Student: The target is a putative DnaT-like domain-containing protein from Pseudochrobactrum, and the sequence may cover only one domain of it.
Target sequence: MPITSTISSYASTEQFKAHCEALGHSLVEFTDSDIHYALRNASEYLDATYGSRFIGETATFGQSLAWPRKRAKFQGRFFPDNEIPEKIITASCEAAFASLAGVGEDQELSVIENILSGLIQPEQAGASVFGSVARVQHGSV
Starting binder, an 81-residue minibinder: SLRRRRERVARLLFRVFLGLRRKYGRRLRKTGSPEDRARFRTLNRSFKDLLRAFDEIGPDDGPAIDAAIEKAEALLAEIAR

Folding the sequences together gives this model.
């Protein structure tokens, strides 16, 4: 097989440590093994939670993670189909840190969704019911 | 669908890891009672084994996916005790 390795996590340990240093997230209490499992687990969590809402479609049949993606249009441009967007890496790092630190409160998980803004289709929970009905009533001939 | 059930495994495993870390924080894992430390070690090993097994479950292996759901739910229940 060519060395297009299957990606097991969106962020490397080095990326995670750099992310945490930049944000002042302390890692002194965690082992590299803890970090490894947190990053793998966070990547699967993102895909399971947001995968149906990610823009575009998976770049390669059978790829292990939801990114990279083709036809993923963000702010008028397409992401390269061989690239993991920085927002995905950042979200994965925040999910991993939240789980490592045991602070996965609703506030922390909503921060992850905010980081993914523009890469996921909006969830239309409360507003769509009223908007859909009103718009249809006079919009068609 | 098998895809949605597989996604549920991933979400449950995230909750297991988070729950272990919330209940068995670093202080408890290092200086807690021998019983608490042993319980953490057992549950943490079970989590790691399940995550590794999950990585090898094919997208169409319904029985393996359902077994992983049951194991992950059992781990959550054990952590809650």
């Amino acid at each position: 097989m060519p060395i297009t390795s299957t990606i097991s996590s969106y962020a490397s340990t080095e990326q995670f440590k750099a992310h945490c240093e930049a944000l002042g997230h302390s890692l002194v209490e965690f082992t590299d093994s803890d970090i490894h499992y947190a990053l793998r687990n966070a990547s699967e969590y993102l895909d399971a939670t947001y995968g149906s809402r990610f823009i575009g479609e998976t770049a390669t049949f059978g790829q292990s993670l939801a990114w990279p993606r083709k036809r993923a249009k963000f702010q008028g441009r397409f992401f390269p189909d061989n690239e993991i967007p920085e927002k995905i890496i950042t979200a994965s790092c925040e999910a991993a840190f939240a789980s490592l630190a045991g602070v996965g409160e609703d506030q922390e998980l909503s921060v992850i969704e905010n980081i993914l803004s523009g890469l996921i289709q909006p969830e239309q929970a409360g507003a769509s019911v009223f908007g859909s009905v009103a718009r249809v009533q006079h919009g068609s001939v | 669908s098998l895809r949605r059930r597989r996604e549920r495994v991933a979400r449950l495993l995230f909750r297991v890891f988070l729950g272990l870390r919330r209940k068995y924080g670093r202080r408890l894992r290092k200086t807690g009672s021998p019983e608490d430390r042993a319980r953490f070690r057992t549950l943490n090993r079970s989590f790691k084994d399940l995550l590794r097994a999950f990585d090898e479950i094919g997208p169409d292996d319904g029985p393996a996916i359902d077994a992983a759901i049951e194991k992950a739910e059992a781990l959550l229940a054990e952590i809650a005790r």
All structures here are computed, and each change in binding is judged by a structure prediction model's score for the interface, not by a lab experiment. Round 1 is R26Y, on the binder's helix 2. R26 rests against the target's E29, an acidic loop residue. What does a tyrosine do there?

Tutor: R26Y is strongly disfavored by the calculation, so the starting design stays the running best. The model settles on no reliable placement for this variant, which leaves no new contacts to read. A likely reason is charge: arginine is positive beside an acidic residue, and tyrosine is neutral.

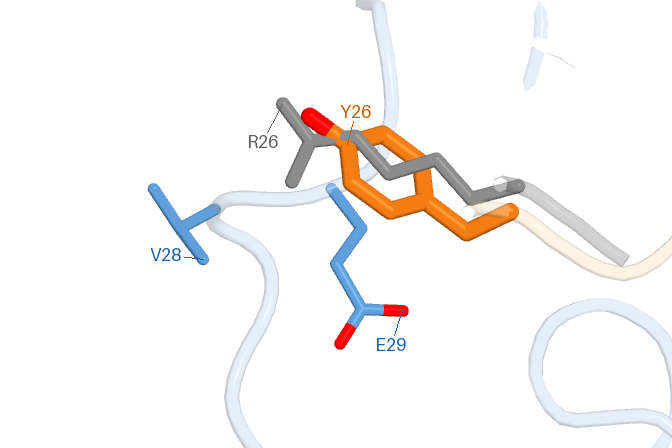
Close-up of R26Y, with the old side chain in gray, the new one in orange and the target's V28 and E29 in blue. The close-ups each come from a single predicted structure, whose polar contacts are dashed; a bond that most other predictions lack is treated as absent in the text.

Student: Round 2 moves to helix 1 of the binder with L13P. What matters at L13 is its backbone, which hydrogen-bonds to the target's N41. How does proline fare?

Tutor: The mutation is predicted to weaken binding by a large margin, and it is not kept. Again there is no dependable pose to inspect. Proline has no backbone N-H to offer and tends to disrupt a helix, so the likely problem is damage to helix 1 itself rather than the loss of leucine's side chain.

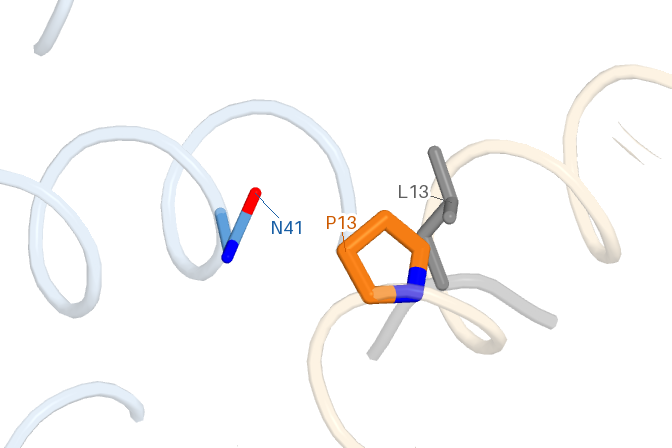
Close-up of L13P, with the target's N41.

Student: Round 3 is R21Q, also on helix 1. The binder's R21 forms a salt bridge with the target's D34 and lies against the target's S99 and L100. Glutamine is still polar and fairly long. Is that enough?

Tutor: By the score, R21Q is far inferior to the running best, which stays unchanged. The model cannot place the variant with confidence. Glutamine can hydrogen-bond but carries no charge, so the loss of the salt bridge to D34 is the probable cause.

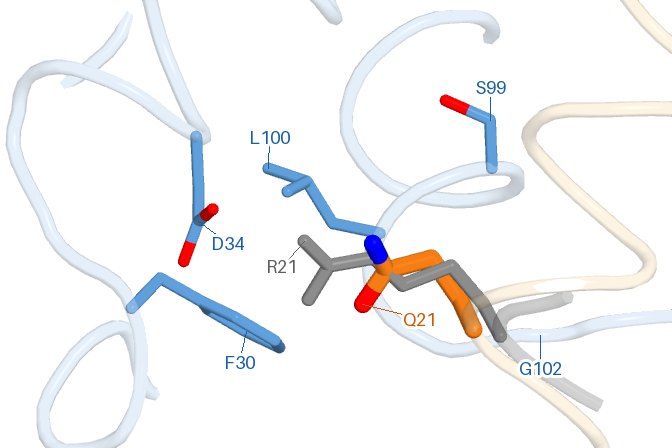
Close-up of R21Q, with the target's F30, D34, S99, L100 and G102.

Student: Round 4 tries the same position with R21F. It removes the same salt bridge to D34 but brings in a large aromatic ring, with S99 and L100 of the target nearby. What happens?

Tutor: There is a predicted loss here too, clear but not as large as with glutamine, and R21 is retained. The binder now sits differently on the target, and F21 lies against the target's N41 instead of its old partners. As with glutamine, the missing positive charge opposite D34 is a plausible reason.

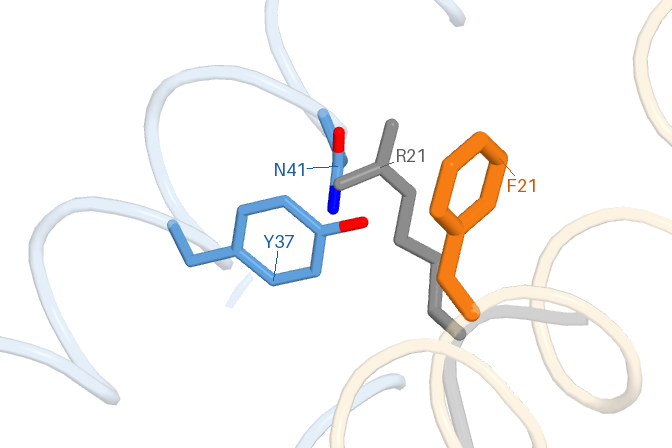
Close-up of R21F, with the old binder laid onto the new pose and the target's Y37 and N41 drawn.

Student: Round 5 goes to helix 2 with R29H. In the running best, R29 only grazes the target's E29. Does histidine change much?

Tutor: R29H is predicted to diminish binding, so it is dropped. H29 makes the same marginal contact with the target's E29 as arginine did. The visible difference is elsewhere: the binder's F14 loses its backbone hydrogen bond to the target's N41. The contacts at position 29 don't explain the result.

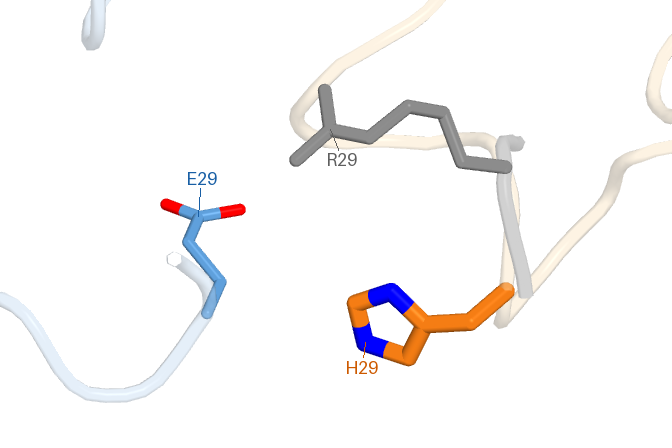
Close-up of R29H, with the old binder laid onto the new pose and the target's E29 drawn.

Student: Round 6 is F14S on helix 1. F14 touches much of the target: N41, A42, Y45, A95 and S99, and its backbone also hydrogen-bonds to N41. What if the ring is replaced by a small polar side chain?

Tutor: The calculation disfavors it heavily, and F14 remains. The model offers no trustworthy pose for the variant. Serine is far too small to replace the nonpolar surface of a phenylalanine, which probably leaves the contact with Y45 and A95 unfilled.

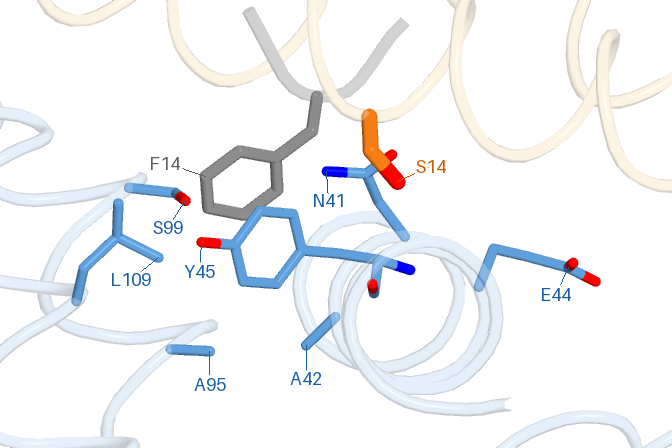
Close-up of F14S, with the target's N41, A42, E44, Y45, A95, S99 and L109.

Student: Round 7 returns to position 29 with R29K. The arginine barely meets the target's E29, and lysine keeps the positive charge. Is the swap neutral?

Tutor: No, binding is predicted to weaken, and the running best is still the starting design. Oddly, K29 does form a salt bridge with the target's E29. Meanwhile, the binder's F54 on helix 3 no longer touches the target's E44. That loss may contribute, but the contacts give no firm explanation, and a new salt bridge evidently doesn't guarantee a better score.

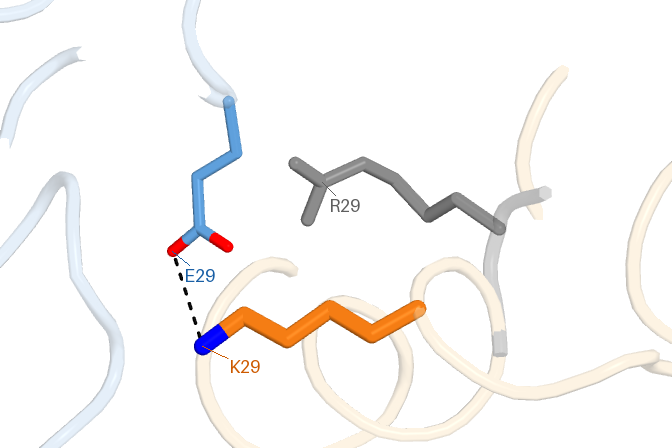
Close-up of R29K, with the old binder laid onto the new pose and the target's E29 drawn.

Student: Round 8 is E7N, near the start of helix 1. E7 lies against the target's A48. Asparagine is shorter and has no charge. What does the model make of it?

Tutor: E7N is predicted to strengthen binding, and it becomes part of the running best. N7 still rests on A48. Elsewhere the model actually shows losses: the backbone bond from the binder's F14 to the target's N41, the binder's F47 against N41, and the hydrogen bond from the binder's R52 to the target's Y37. So the listed contacts don't account for the gain, and its cause stays open.

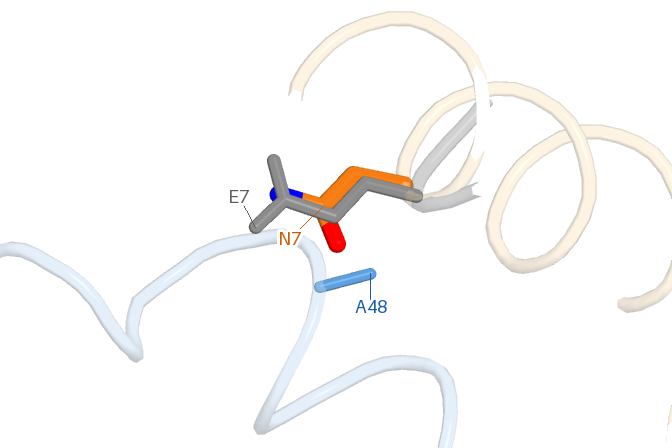
Close-up of E7N, with the target's A48.

Student: Round 9 builds on E7N with F14M. F14 still packs against the target's N41, A42, Y45, A95 and S99. Methionine is nonpolar and also sizeable, so can it stand in?

Tutor: It is inferior by the score, and by a wide margin, so phenylalanine stays. No pose comes out clearly enough to list contacts. Since serine also fails here in the predictions, a nonpolar side chain alone seems not to be enough. The flat, rigid aromatic ring is probably what the site favors.

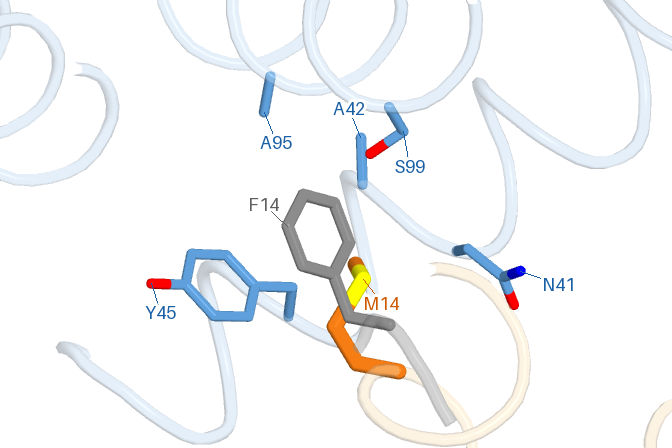
Close-up of F14M, with the target's N41, A42, Y45, A95 and S99.

Student: Round 10 is R11P, on helix 1. R11 packs against the target's Y45, and its side chain hydrogen-bonds to the backbone of the target's A48. What does proline do?

Tutor: It brings a large predicted loss, and R11 is kept. The variant has no well-defined placement on the target. Proline removes the long polar side chain and is also a poor fit inside a helix. Either could be responsible, and this mutation cannot separate them.

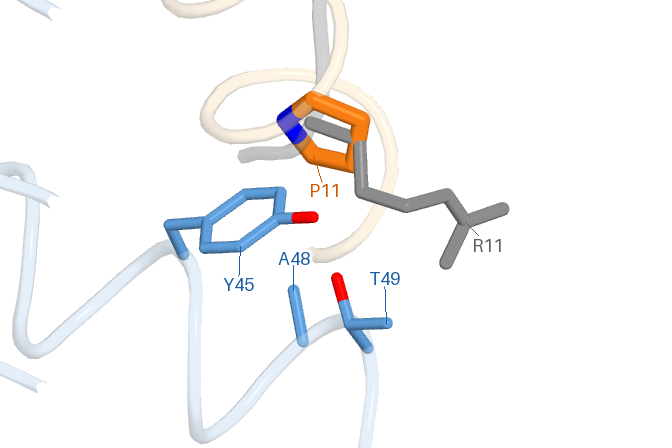
Close-up of R11P, with the target's Y45, A48 and T49.

Student: Round 11 is L18V, further along helix 1. L18 sits against the target's S99 and G102. Valine is also nonpolar, only smaller. Does the trim matter?

Tutor: L18V is favored by the calculation, and it joins E7N in the running best. V18 keeps the contacts with S99 and G102. On helix 3 of the binder, F47 again meets the target's N41, R52 again hydrogen-bonds to Y37, and F54 again touches E44. In exchange, the binder's R21 loses a hydrogen bond to the backbone of the target's L100. The smaller side chain may simply suit these small target residues better.

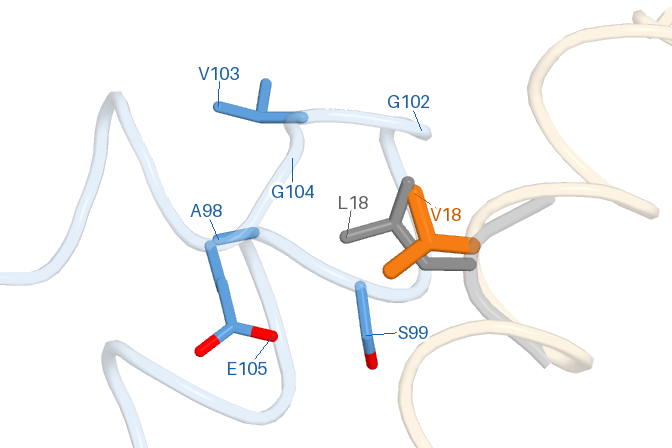
Close-up of L18V, with the target's A98, S99, G102, V103, G104 and E105.

Student: Round 12 goes back to position 11 with R11I. In the current running best, R11 touches only the target's Y45. Could a nonpolar isoleucine do as well?

Tutor: The mutation is predicted to weaken binding, so arginine stays. Locally I11 looks fine, lying against both Y45 and A48 of the target, and the binder's R15 gains a salt bridge with the target's E105. But the binder's F14 loses its contact with A95, R52 its hydrogen bond to Y37, and F54 its contact with E44. Those distant losses may outweigh the local gain, though that is only an inference.

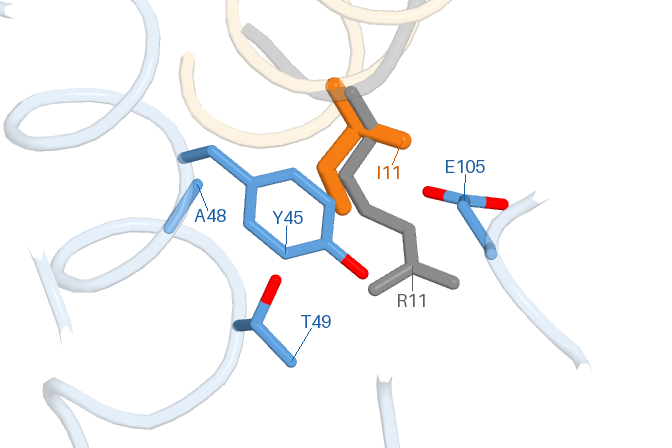
Close-up of R11I, with the target's Y45, A48, T49 and E105.

Student: Round 13 is R52Y, on helix 3. R52 hydrogen-bonds to the target's Y37. Tyrosine can hydrogen-bond as well, and it adds a ring. Which way does it go?

Tutor: R52Y is disfavored by the calculation, and R52 remains. Y52 hydrogen-bonds to the target's H36 and packs against Y37 and R40. On paper that looks at least as rich as before, so the contacts don't explain the loss.

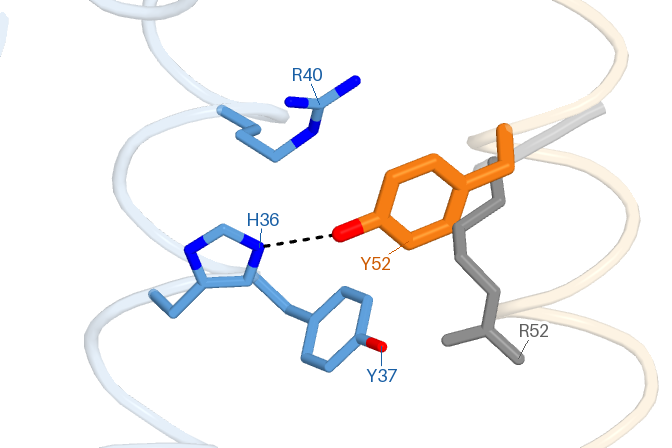
Close-up of R52Y, with the target's H36, Y37 and R40.

Student: Round 14 is L13P once more, now with E7N and L18V in place. The backbone of L13 is again bonded to the target's N41. Does the new background change the answer?

Tutor: It doesn't: binding is again predicted to diminish greatly, and L13 stays. As before, the model finds no convincing pose. The same inference holds, that proline is unsuited to the middle of this helix whatever its neighbors are.

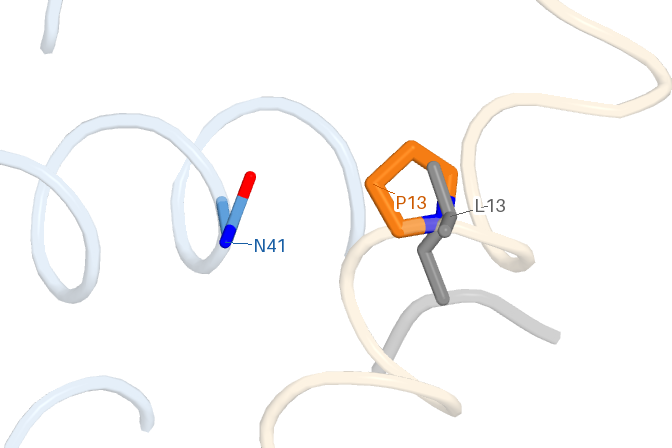
Close-up of L13P in the later background, with the target's N41.

Student: Round 15 is F17Q, on helix 1. F17 packs against the target's A38, S99 and L100. Glutamine gives up the ring for a polar chain. What does that do?

Tutor: It is superior by the score, and it is carried forward. Q17 still touches A38 and S99 and now hydrogen-bonds to S99, while the contact with L100 goes. Around it, the binder's R21 reaches the target's F30, and the binder's N44 and K48 engage the target's D34, by a hydrogen bond and a salt bridge respectively. The backbone bond from L13 to N41 is lost. A polar side chain beside a serine is a reasonable match, and the new contacts at D34 may help too.

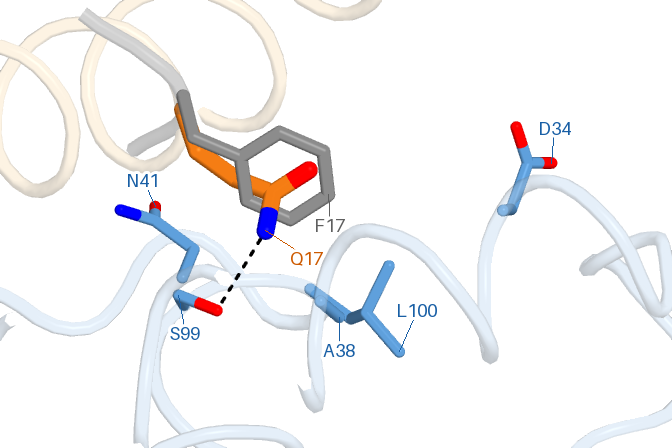
Close-up of F17Q, with the target's D34, A38, N41, S99 and L100.

Student: Round 16 is R29Y, on helix 2. In this running best, R29 does form a salt bridge with the target's E29. What does tyrosine cost or bring?

Tutor: Neither, to speak of: the prediction is about level, and the running best keeps its arginine. Y29 packs against the target's V28 and E29 in place of the salt bridge, while the binder's L51 loses its contact with R40. The new packing may roughly compensate for the lost charge pair.

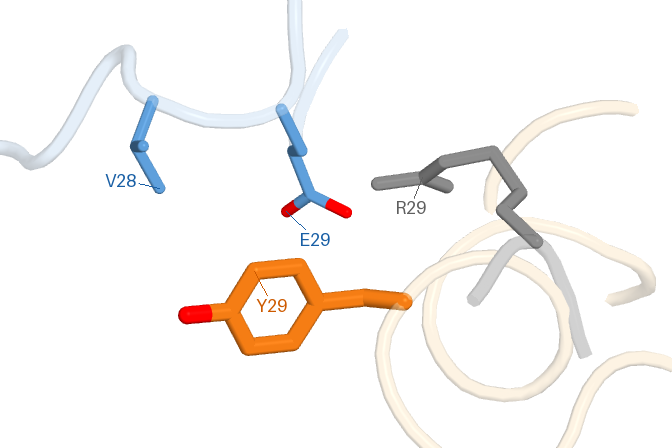
Close-up of R29Y, with the old binder laid onto the new pose and the target's V28 and E29 drawn.

Student: Round 17 is R22Q, on helix 1. The side chain of R22 hydrogen-bonds to the backbone of the target's G102. Can glutamine take over?

Tutor: The score barely distinguishes the two, so R22 stays in the running best. Q22 keeps the hydrogen bond to the backbone of G102 and also packs against that glycine. Both side chains are polar and long, and the charge seems to matter little here.

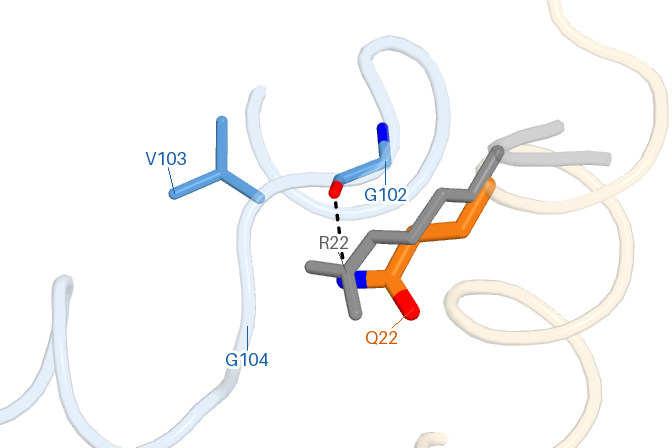
Close-up of R22Q, with the target's G102, V103 and G104.

Student: Where does that leave the design?

Tutor: The overall best is the starting binder with E7N/L18V/F17Q, and it is predicted to bind far better than the start.
Final binder: SLRRRRNRVARLLFRVQVGLRRKYGRRLRKTGSPEDRARFRTLNRSFKDLLRAFDEIGPDDGPAIDAAIEKAEALLAEIAR

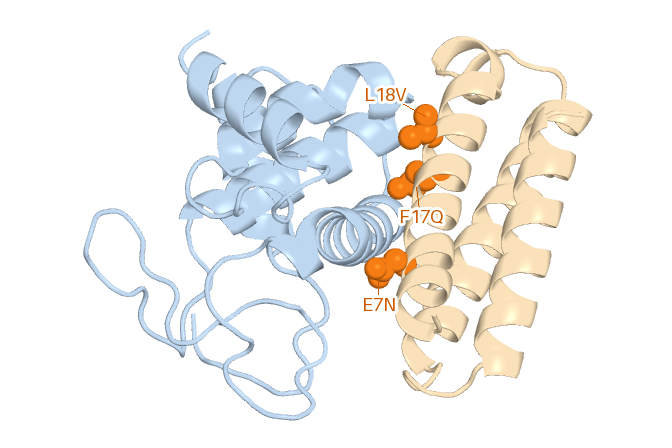
The whole final complex, with the target in pale blue, the binder in pale orange and the side chains that differ from the start as orange spheres.

Student: So what does this target want from a binder?

Tutor: The predictions favor a helix 1 that stays intact and carries much of the interface. At its center, position 14 needs an aromatic side chain against the target's Y45, A95 and S99; both serine and methionine do badly. Position 21 wants a positive charge facing the target's D34, since neither glutamine nor phenylalanine replaces arginine. Position 11 also favors arginine, beside Y45, over isoleucine or proline. Proline is best avoided at 11 and 13.

Around that core, the target's S99 and G102 favor modest, well-matched side chains: valine over leucine at 18, and glutamine over phenylalanine at 17. Asparagine is preferred to glutamate at 7, near A48, for reasons the contacts don't reveal.

On helix 2, arginine at 26 suits the acidic E29, at least compared with tyrosine. Position 29 is less clear: histidine and lysine score worse in the starting design, while tyrosine comes out level in a later one. Position 22 accepts arginine or glutamine, as either can bond to the backbone of G102.

Helix 3 is mostly untested. Arginine is favored over tyrosine at 52, by Y37. In the final model, K48 forms a salt bridge with the target's D34 and D55 one with its R40, so keeping those charges is sensible. D55 also lies close to the target's E44, a like charge, so adding more negative charge there looks unwise.